Side-chain requirements of a minibinder for Group-specific protein

The target was a protein annotated as Group-specific protein, and the chain used may represent a single domain of it. The binding site lay across several β-strands and their adjoining loops, where a hydrophobic patch bordered a cluster of arginines and a stretch of polar side chains.

Target sequence: MKIWKRISDQGRHSIPLQPVLWIDGSKKENECPNIAVTLQIRSMYKEKFSYELIYDVNDILIIRIEVENKGMEMISRVVVSHMIRDYFAYIPNSLKADKGMSEFLFQLVRWRIDNLLPDEKVELICKIKANKDKALKNALFQATYTFQYNGVSYGPLQTNEVVVRQ

Starting design, a helical minibinder of 68 residues: QTNEERAAEMKEDARREIARFERKAKAAGEGTELAYKYEQLVKLFQEVLAEDSPNEVAALHTALKKYL

Structure prediction before any mutation:
């Protein structure tokens, strides 16, 4: 499978996926949007979010996804997709987002933000726990996102990784 | 390979995933919770395809491929 990525990823590395269509001929200019999409996790019993965590069967984990427009122009149609492995169970009704529409479907968290203004920072949280029907396992969490800026579609891009160990 | 050909490949891959989820829904048994979940994934892929945004289709496919 071939993998594409936009060059404007903010220092987080994933294999670039070039957009299939450059709709209006815009190039990667100095005006490329500066967007940050960050994934973090914490135990319900700890105050700070982090990029790694050790868990056991009784832990409730809180996932946070943050989207920040660090650029000077509006970005649009931000879509974040995060798949939760089947050895974790989503806690019903725990999905909350500052803005946009969010849903949980078959282990997938999906979040769509129609417009994000310059300097706007929004978050989504949800809760998971170990799936009692499965063995505990180590996991790497990483979400995928897309957005639009000046009529050009960007992505798929990937967030930072979060390491969850048993 | 052109950007248009890449878009067509991604859309075709998404259609193959839709067909796969439809088969899994049928195998799970009509009216079951599992069948309903697969049917909702089909609807999601269909909605994203209808928006004619190949990058969003590719993102959804990438997110789901590792786990389903």
């Amino acid at each position: 499978m071939k993998i594409w990525k936009r060059i404007s990823d903010q220092g987080r590395h994933s294999i670039p996926l070039q957009p299939v269509l450059w709709i209006d001929g815009s190039k990667k200019e100095n005006e490329c949007p500066n967007i940050a999409v960050t994934l973090q996790i914490r135990s319900m019993y700890k105050e700070k979010f982090s990029y790694e965590l050790i868990y056991d069967v009784n832990d409730i984990l809180i996932i946070r996804i943050e989207v920040e427009n660090k650029g000077m122009e509006m970005i649009s149609r931000v879509v974040v997709s995060h798949m939760i492995r089947d050895y974790f169970a989503y806690i019903p009704n725990s999905l909350k987002a500052d803005k946009g529409m969010s849903e949980f479907l078959f282990q997938l968290v999906r979040w769509r933000i129609d417009n994000l203004l310059p300097d706007e920072k929004v978050e989504l949280i949800c809760k998971i726990k170990a799936n009692k029907d499965k063995a505990l396992k180590n996991a790497l969490f990483q979400a995928t996102y897309t957005f639009q800026y000046n009529g050009v579609s960007y992505g798929p891009l990937q967030t930072n990784e979060v390491v969850v160990r048993q | 390979q052109t950007n248009e050909e890449r878009a067509a490949e991604m859309k075709e891959d998404a259609r193959r995933e839709i067909a796969r989820f439809e088969r899994k829904a049928k195998a799970a048994g009509e009216g079951t919770e599992l069948a309903y979940k697969y049917e909702q994934l089909v609807k999601l892929f269909q909605e994203v395809l209808a928006e004619d945004s190949p990058n969003e289709v590719a993102a959804l496919h990438t997110a789901l491929k590792k786990y389903l």

All structures and binding outcomes described here were predicted by computer, and none was measured. In the starting model, helix 2 of the binder lay against target Leu105 and Phe106, while helix 3 ran from target Thr146 and Pro156 to Met83 and Arg85. Each mutant was compared with its parent, the best design at that point, and all changes were made in the binder.

The first mutant, V48L, enlarged a helix 2 valine that only grazed target Arg110. Predicted affinity increased greatly, and the mutant became the parent. Leu48 had no persistent target contact, but the binder settled into a different position. Its Lys37 gained a salt bridge to target Asp86, its Leu44 reached target Met83, and its Gln40 moved from target Leu105 to Phe106, which binder Leu34 and Tyr38 no longer touched. The benefit was probably indirect, arising from how the helices sat on the site.

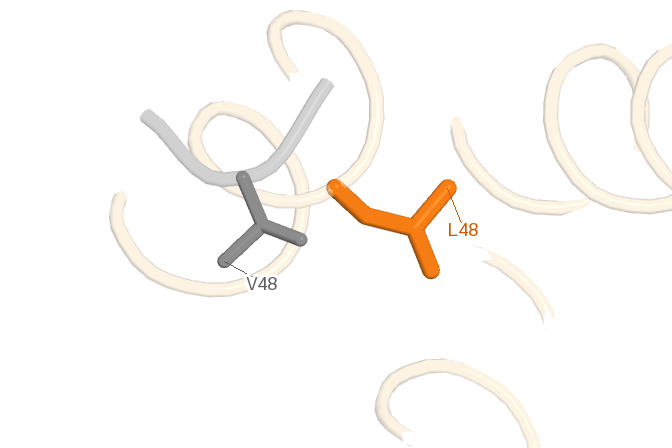
V48L, with the old binder superimposed on the new pose, the old side chain in gray and the new in orange; target residues, blue in other close-ups, are too distant to appear. Dashes in these pictures mark polar contacts in a single prediction; the text follows the consensus of the predictions, so the two can differ.

L44T altered a helix 2 leucine that nestled among target Met83, Leu105, Phe106 and Leu108. The calculation strongly disfavored it. Thr44 made only glancing contact with target Arg110, and the binder shifted, losing the salt bridges from its Lys37 and Glu47 to target Asp86 and Arg110. Threonine was probably too short and polar to fill the hydrophobic patch.

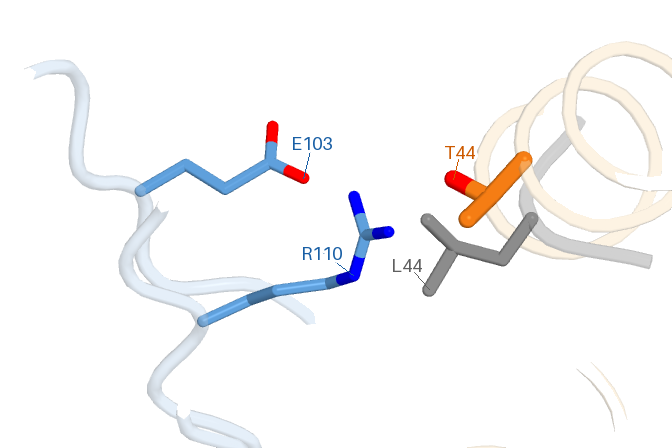
L44T near target Glu103 and Arg110, with the old binder superimposed on the new pose.

T2A replaced a threonine in the N-terminal loop that had no lasting contact with the target. A large decrease in predicted affinity followed. Ala2 was equally detached, although the binder moved and its Glu56 replaced Glu47 as a partner of target Arg110. These contacts did not explain the size of the loss.

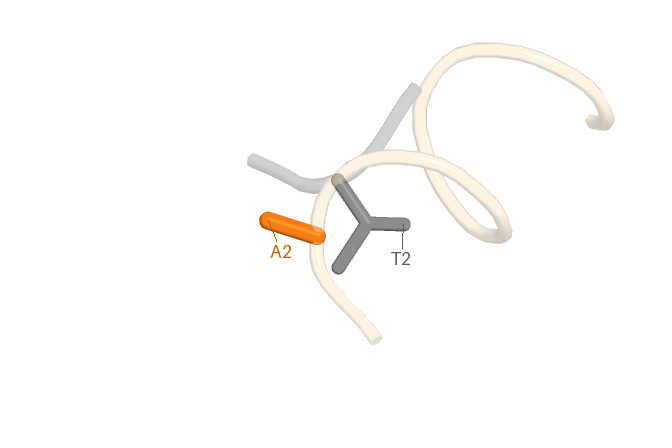
T2A, with the old binder superimposed on the new pose and no target residue near enough to draw.

L41Y/E56W/K66S spanned both interface helices. In the parent, Leu41 rested on target Phe106, Glu56 paired with target Arg77 and Arg112 and touched Val79, and Lys66 formed hydrogen bonds with target Arg85 and Gln142. The mutant was heavily disfavored by the calculation, which found no reliable placement for it. Two bulky aromatics and the removal of two charges were all plausible causes, but they could not be separated.

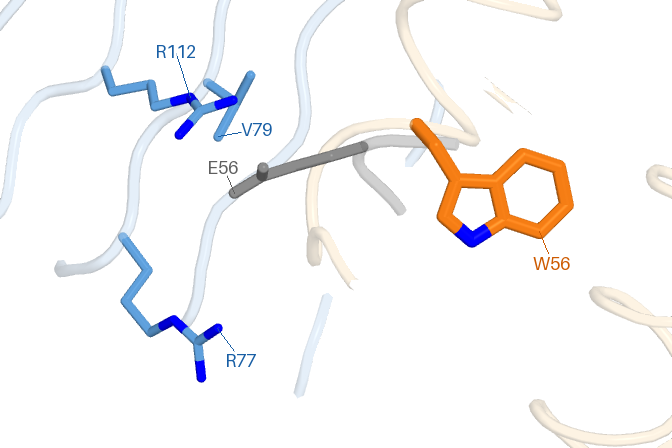
E56W with target Arg77, Val79 and Arg112.

T2K/Q40M/A63G changed the detached Thr2, the helix 2 residue Gln40 on target Phe106, and the helix 3 residue Ala63 on target Ser81. Predicted affinity decreased sharply. Lys2 stayed free, Met40 touched target Phe106 and Gln107, and Gly63 only brushed target Met83 and Thr144. The binder also shifted, drawing its Leu41 off target Phe106. Glycine may have removed useful packing and loosened the helix, though its effect was not isolated.

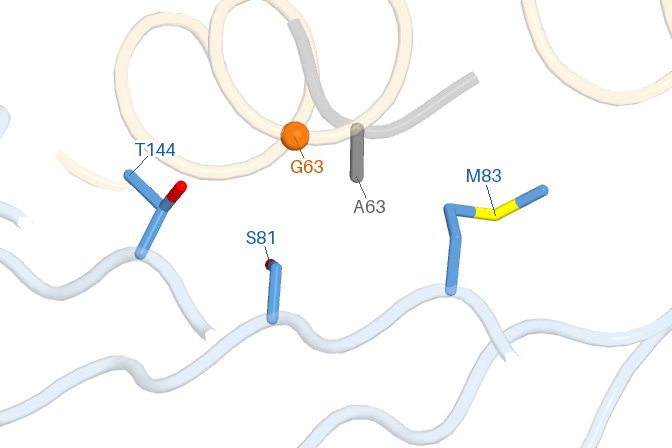
A63G with target Ser81, Met83 and Thr144.

L44R exchanged the leucine on target Met83, Leu105, Phe106 and Leu108 for arginine. The result was a steep fall in predicted affinity, and no dependable complex was modelled. Burying a charge among these nonpolar residues would be costly, and nearby target Arg110 may have added repulsion.

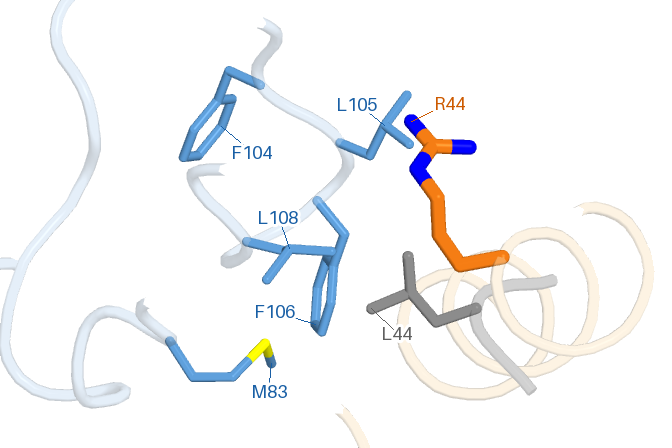
L44R superimposed on the parent's pose, with target Met83, Phe104, Leu105, Phe106 and Leu108.

P54W replaced a proline near the start of helix 3 that lightly touched target Trp22. The calculation disfavored it by a wide margin. Trp54 merely skimmed target Val20, and the binder moved. Its Glu51 gained a salt bridge to target Arg77, but its Lys37, Gln40 and Leu44 lost target Asp86, Phe106 and Met83, respectively. The large ring, or the loss of proline's rigidity, may have undone the seating reached with V48L.

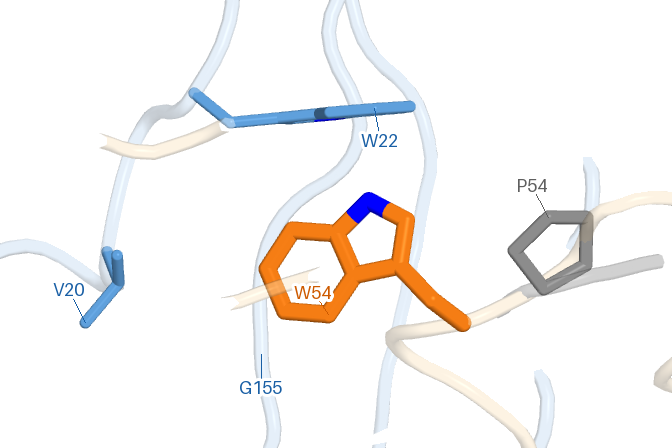
P54W with target Val20, Trp22 and Gly155.

Y67L changed a tyrosine at the end of helix 3 that lay against target Met83, Asp86, Phe106 and Gln107 and hydrogen-bonded to Asp86. Predicted affinity decreased. Leu67 retained only the nonpolar partners, Met83 and Phe106, and binder Lys37 lost its salt bridge to target Asp86. Tyrosine seemed to suit this boundary because its ring covered the hydrophobic patch while its hydroxyl could reach the polar rim.

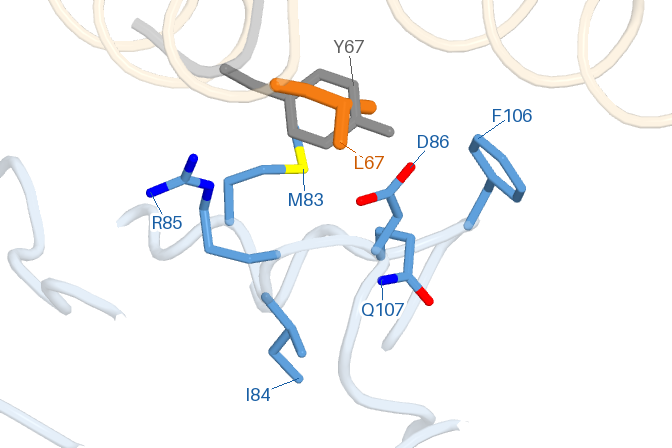
Y67L with target Met83, Asp86, Phe106, Gln107 and their neighbours.

N3P/R6K/K66L altered Asn3 and Arg6 of helix 1, both in contact with target Trp22, together with Lys66, which bonded to target Arg85 and Gln142. This combination was strongly disfavored by the calculation. Pro3 and Lys6 made no stable target contact, Leu66 scarcely reached target Arg85, and binder Tyr67 lost its hydrogen bond to target Asp86. Lost polar contacts at both ends of the chain probably contributed, but no single change could be blamed.

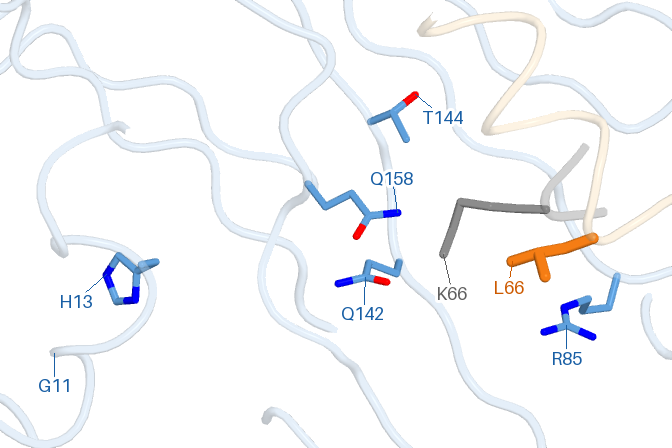
K66L with target residues including Arg85, Gln142, Thr144 and Gln158.

L64V shortened a helix 3 leucine that sat on target Met83. The mutant had lower predicted affinity than its parent. Val64 hardly met the methionine, and binder Leu44 lost contact with target Phe106. The patch apparently needed the reach of leucine, and valine's poorer fit to a helix may also have mattered.

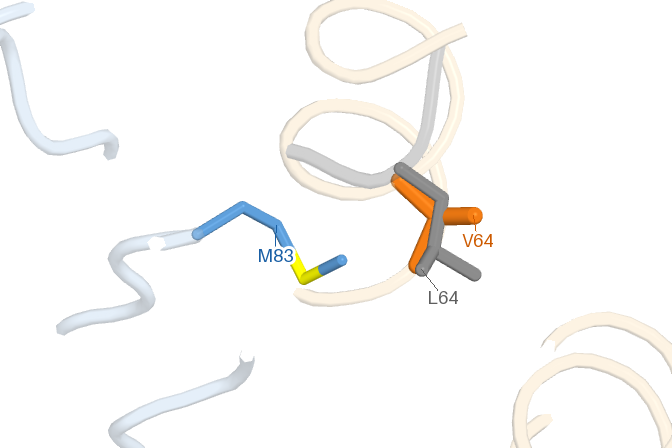
L64V beside target Met83.

N3R replaced the helix 1 asparagine that touched target Trp22 and hydrogen-bonded to its backbone. Predicted affinity was essentially unchanged, and the parent was kept. Arg3 bonded instead to the backbone of target Ser153 and Gly155, suggesting an even trade of peripheral contacts.

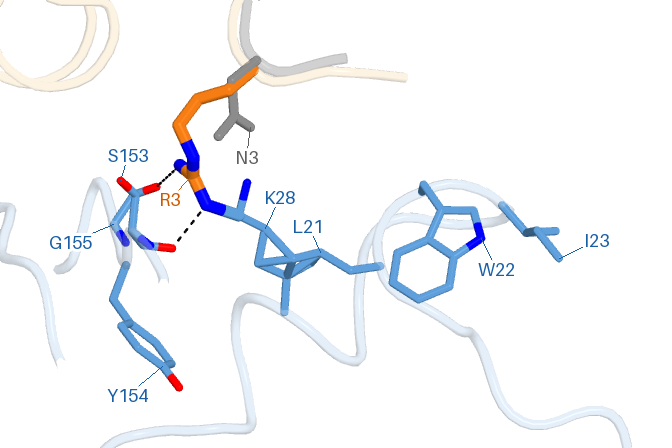
N3R with target residues including Trp22, Ser153 and Gly155.

N55H/E56I/L64R lay entirely in helix 3. Asn55 had touched target Thr146 and bonded to Ser153, Glu56 had engaged target Arg77, Val79 and Arg112, and Leu64 had covered target Met83. Predicted affinity dropped greatly, and the binder could not be placed with confidence. A charge against the methionine was one likely cause, although the other two changes could have contributed.

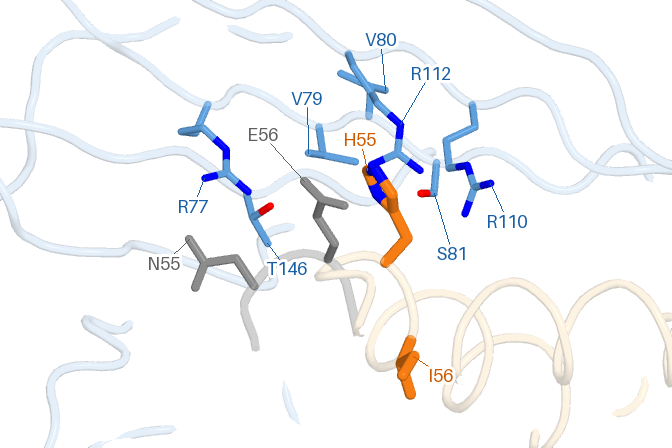
N55H and E56I superimposed on the parent's pose, with target residues including Arg77, Val79, Arg112 and Thr146.

L60D put an acid in place of a helix 3 leucine that leaned on target Leu108. The calculation favored this mutant, which became the parent and carried V48L forward. Asp60 formed a hydrogen bond with target Ser81 and a salt bridge with target Arg110, which binder Glu51 relinquished. Binder Arg6 also gained a bond to the backbone of target Gly155. Despite its hydrophobic neighbour, position 60 faced a hydroxyl and a positive charge, and a short carboxylate plausibly satisfied both.

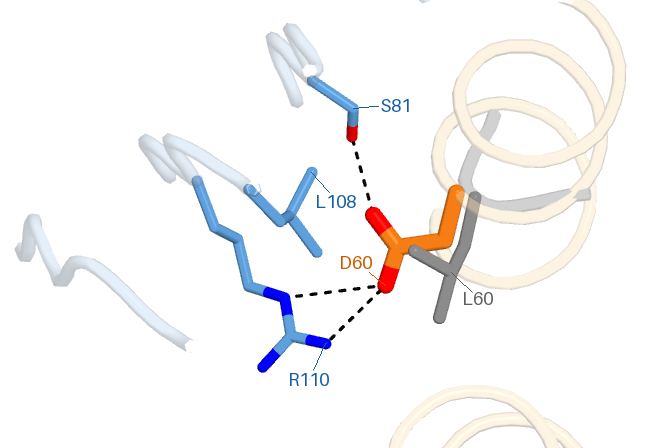
L60D with target Ser81, Leu108 and Arg110.

L44Y introduced an aromatic ring where leucine still contacted target Met83, Leu105, Phe106 and Leu108. It caused a large decrease in predicted affinity. Tyr44 kept Leu105 and Phe106 and bonded to the Leu105 backbone, but it lost Met83 and Leu108, while binder Tyr67 came away from target Asp86. Together with the threonine and arginine mutants, this suggested that the patch selected for shape as well as nonpolar character.

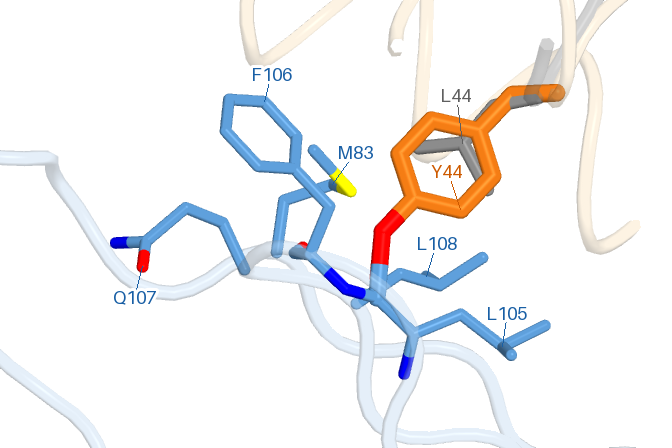
L44Y with target Met83, Leu105, Phe106, Gln107 and Leu108.

N3P/R6Q/E51F changed two helix 1 residues and one in the loop before helix 3. In this parent, Asn3 grazed target Ser153, Arg6 bonded to the backbone of target Gly155, and Glu51 paired with target Arg112. Predicted affinity increased, and all three changes passed into the new parent. Pro3 rested on target Ser153, whereas Gln6 only brushed target Gly155 and Pro156, as Phe51 did target Arg110 and Arg112. Binder Asn55 gained a hydrogen bond to the backbone of target Phe147. Proline may have steadied the start of helix 1, but the contacts did not clearly explain the gain, and N3P had also appeared in a disfavored mutant.

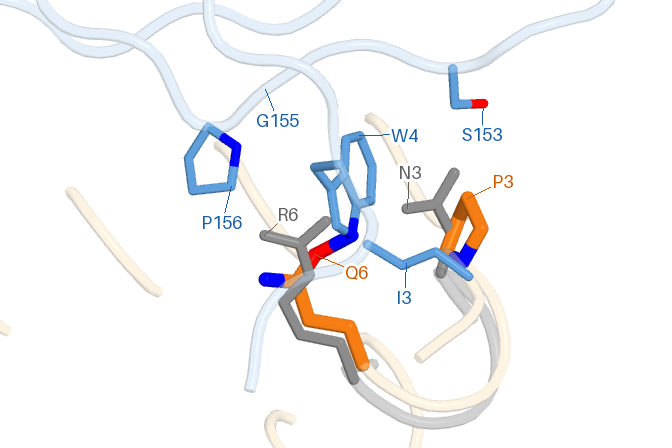
R6Q and N3P with target Ile3, Trp4, Ser153, Gly155 and Pro156.

Q6L/E56D/K66N altered Gln6, close to target Gly155 and Pro156, Glu56, paired with target Arg112, and Lys66, bonded to target Gln142 and Gln158. The calculation showed no clear preference, so the parent stood. Leu6 skimmed target Pro156, Asp56 preserved the salt bridge, and Asn66 made only faint contacts with target Arg85, Thr144 and Gln158. Unless the changes offset one another, the lysine's hydrogen bonds contributed little in this parent.

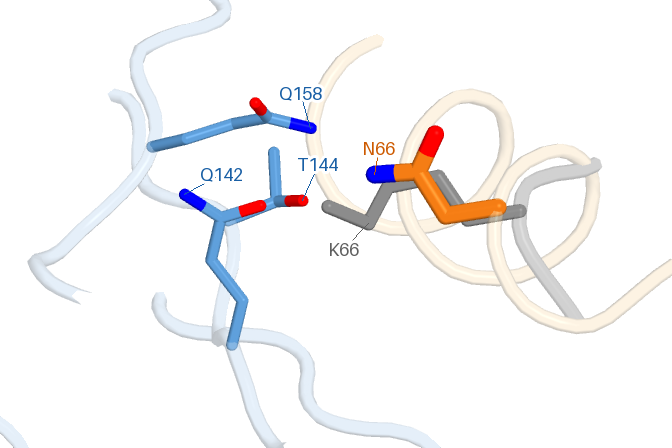
K66N with target Gln142, Thr144 and Gln158.

E56L replaced the helix 3 glutamate that lay along target Arg112 and formed a salt bridge with it. Predicted affinity stayed about level, and the change was not retained. Leu56 lay against target Val79, Arg110 and Arg112, so nonpolar packing probably compensated for the lost ion pair.

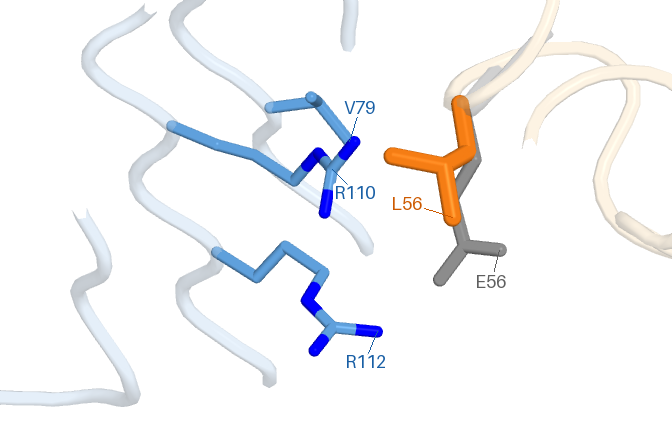
E56L with target Val79, Arg110 and Arg112.

The best design overall was N3P/R6Q/V48L/E51F/L60D. Its predicted affinity was far above that of the starting design, and its interface was modelled with confidence.

Final sequence: QTPEEQAAEMKEDARREIARFERKAKAAGEGTELAYKYEQLVKLFQELLAFDSPNEVAADHTALKKYL

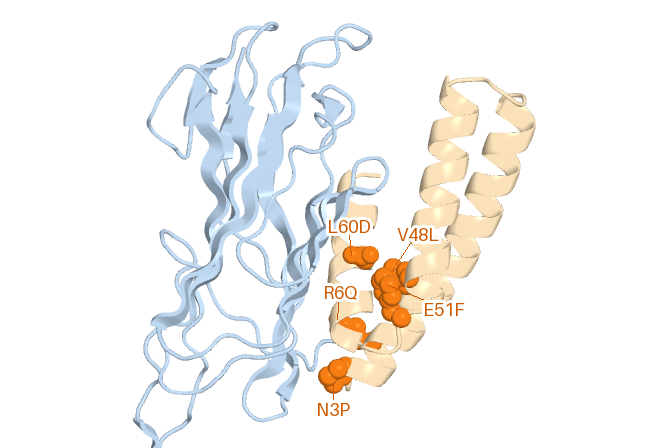
The whole final complex, with the target in pale blue, the binder in pale orange and the side chains that differ from the start as orange spheres.

Taken together, the predictions favored a binder that covered target Met83, Leu105, Phe106 and Leu108 with closely fitting side chains from helices 2 and 3. Leucine was preferred at binder positions 44 and 64, and tyrosine at 67, where it also bonded to target Asp86. Beside this patch, the calculation favored aspartate at position 60, facing target Ser81 and Arg110, and leucine at 48, which appeared to act through the seating of the binder. Binder Lys37 and Glu47 supplied flanking salt bridges, Asn55 made hydrogen bonds, and Gln40, Leu41 and Ala63 added packing, although none of these was tested alone. Position 56 accepted either an acid or leucine, and position 3 tolerated arginine in place of asparagine.

The predictions argued against small polar, charged or aromatic replacements at position 44, a shorter side chain at 64, leucine at 67 and tryptophan at 54. They also favored keeping Thr2, which, like positions 48 and 54, strongly affected predicted affinity despite having little or no target contact when it was changed.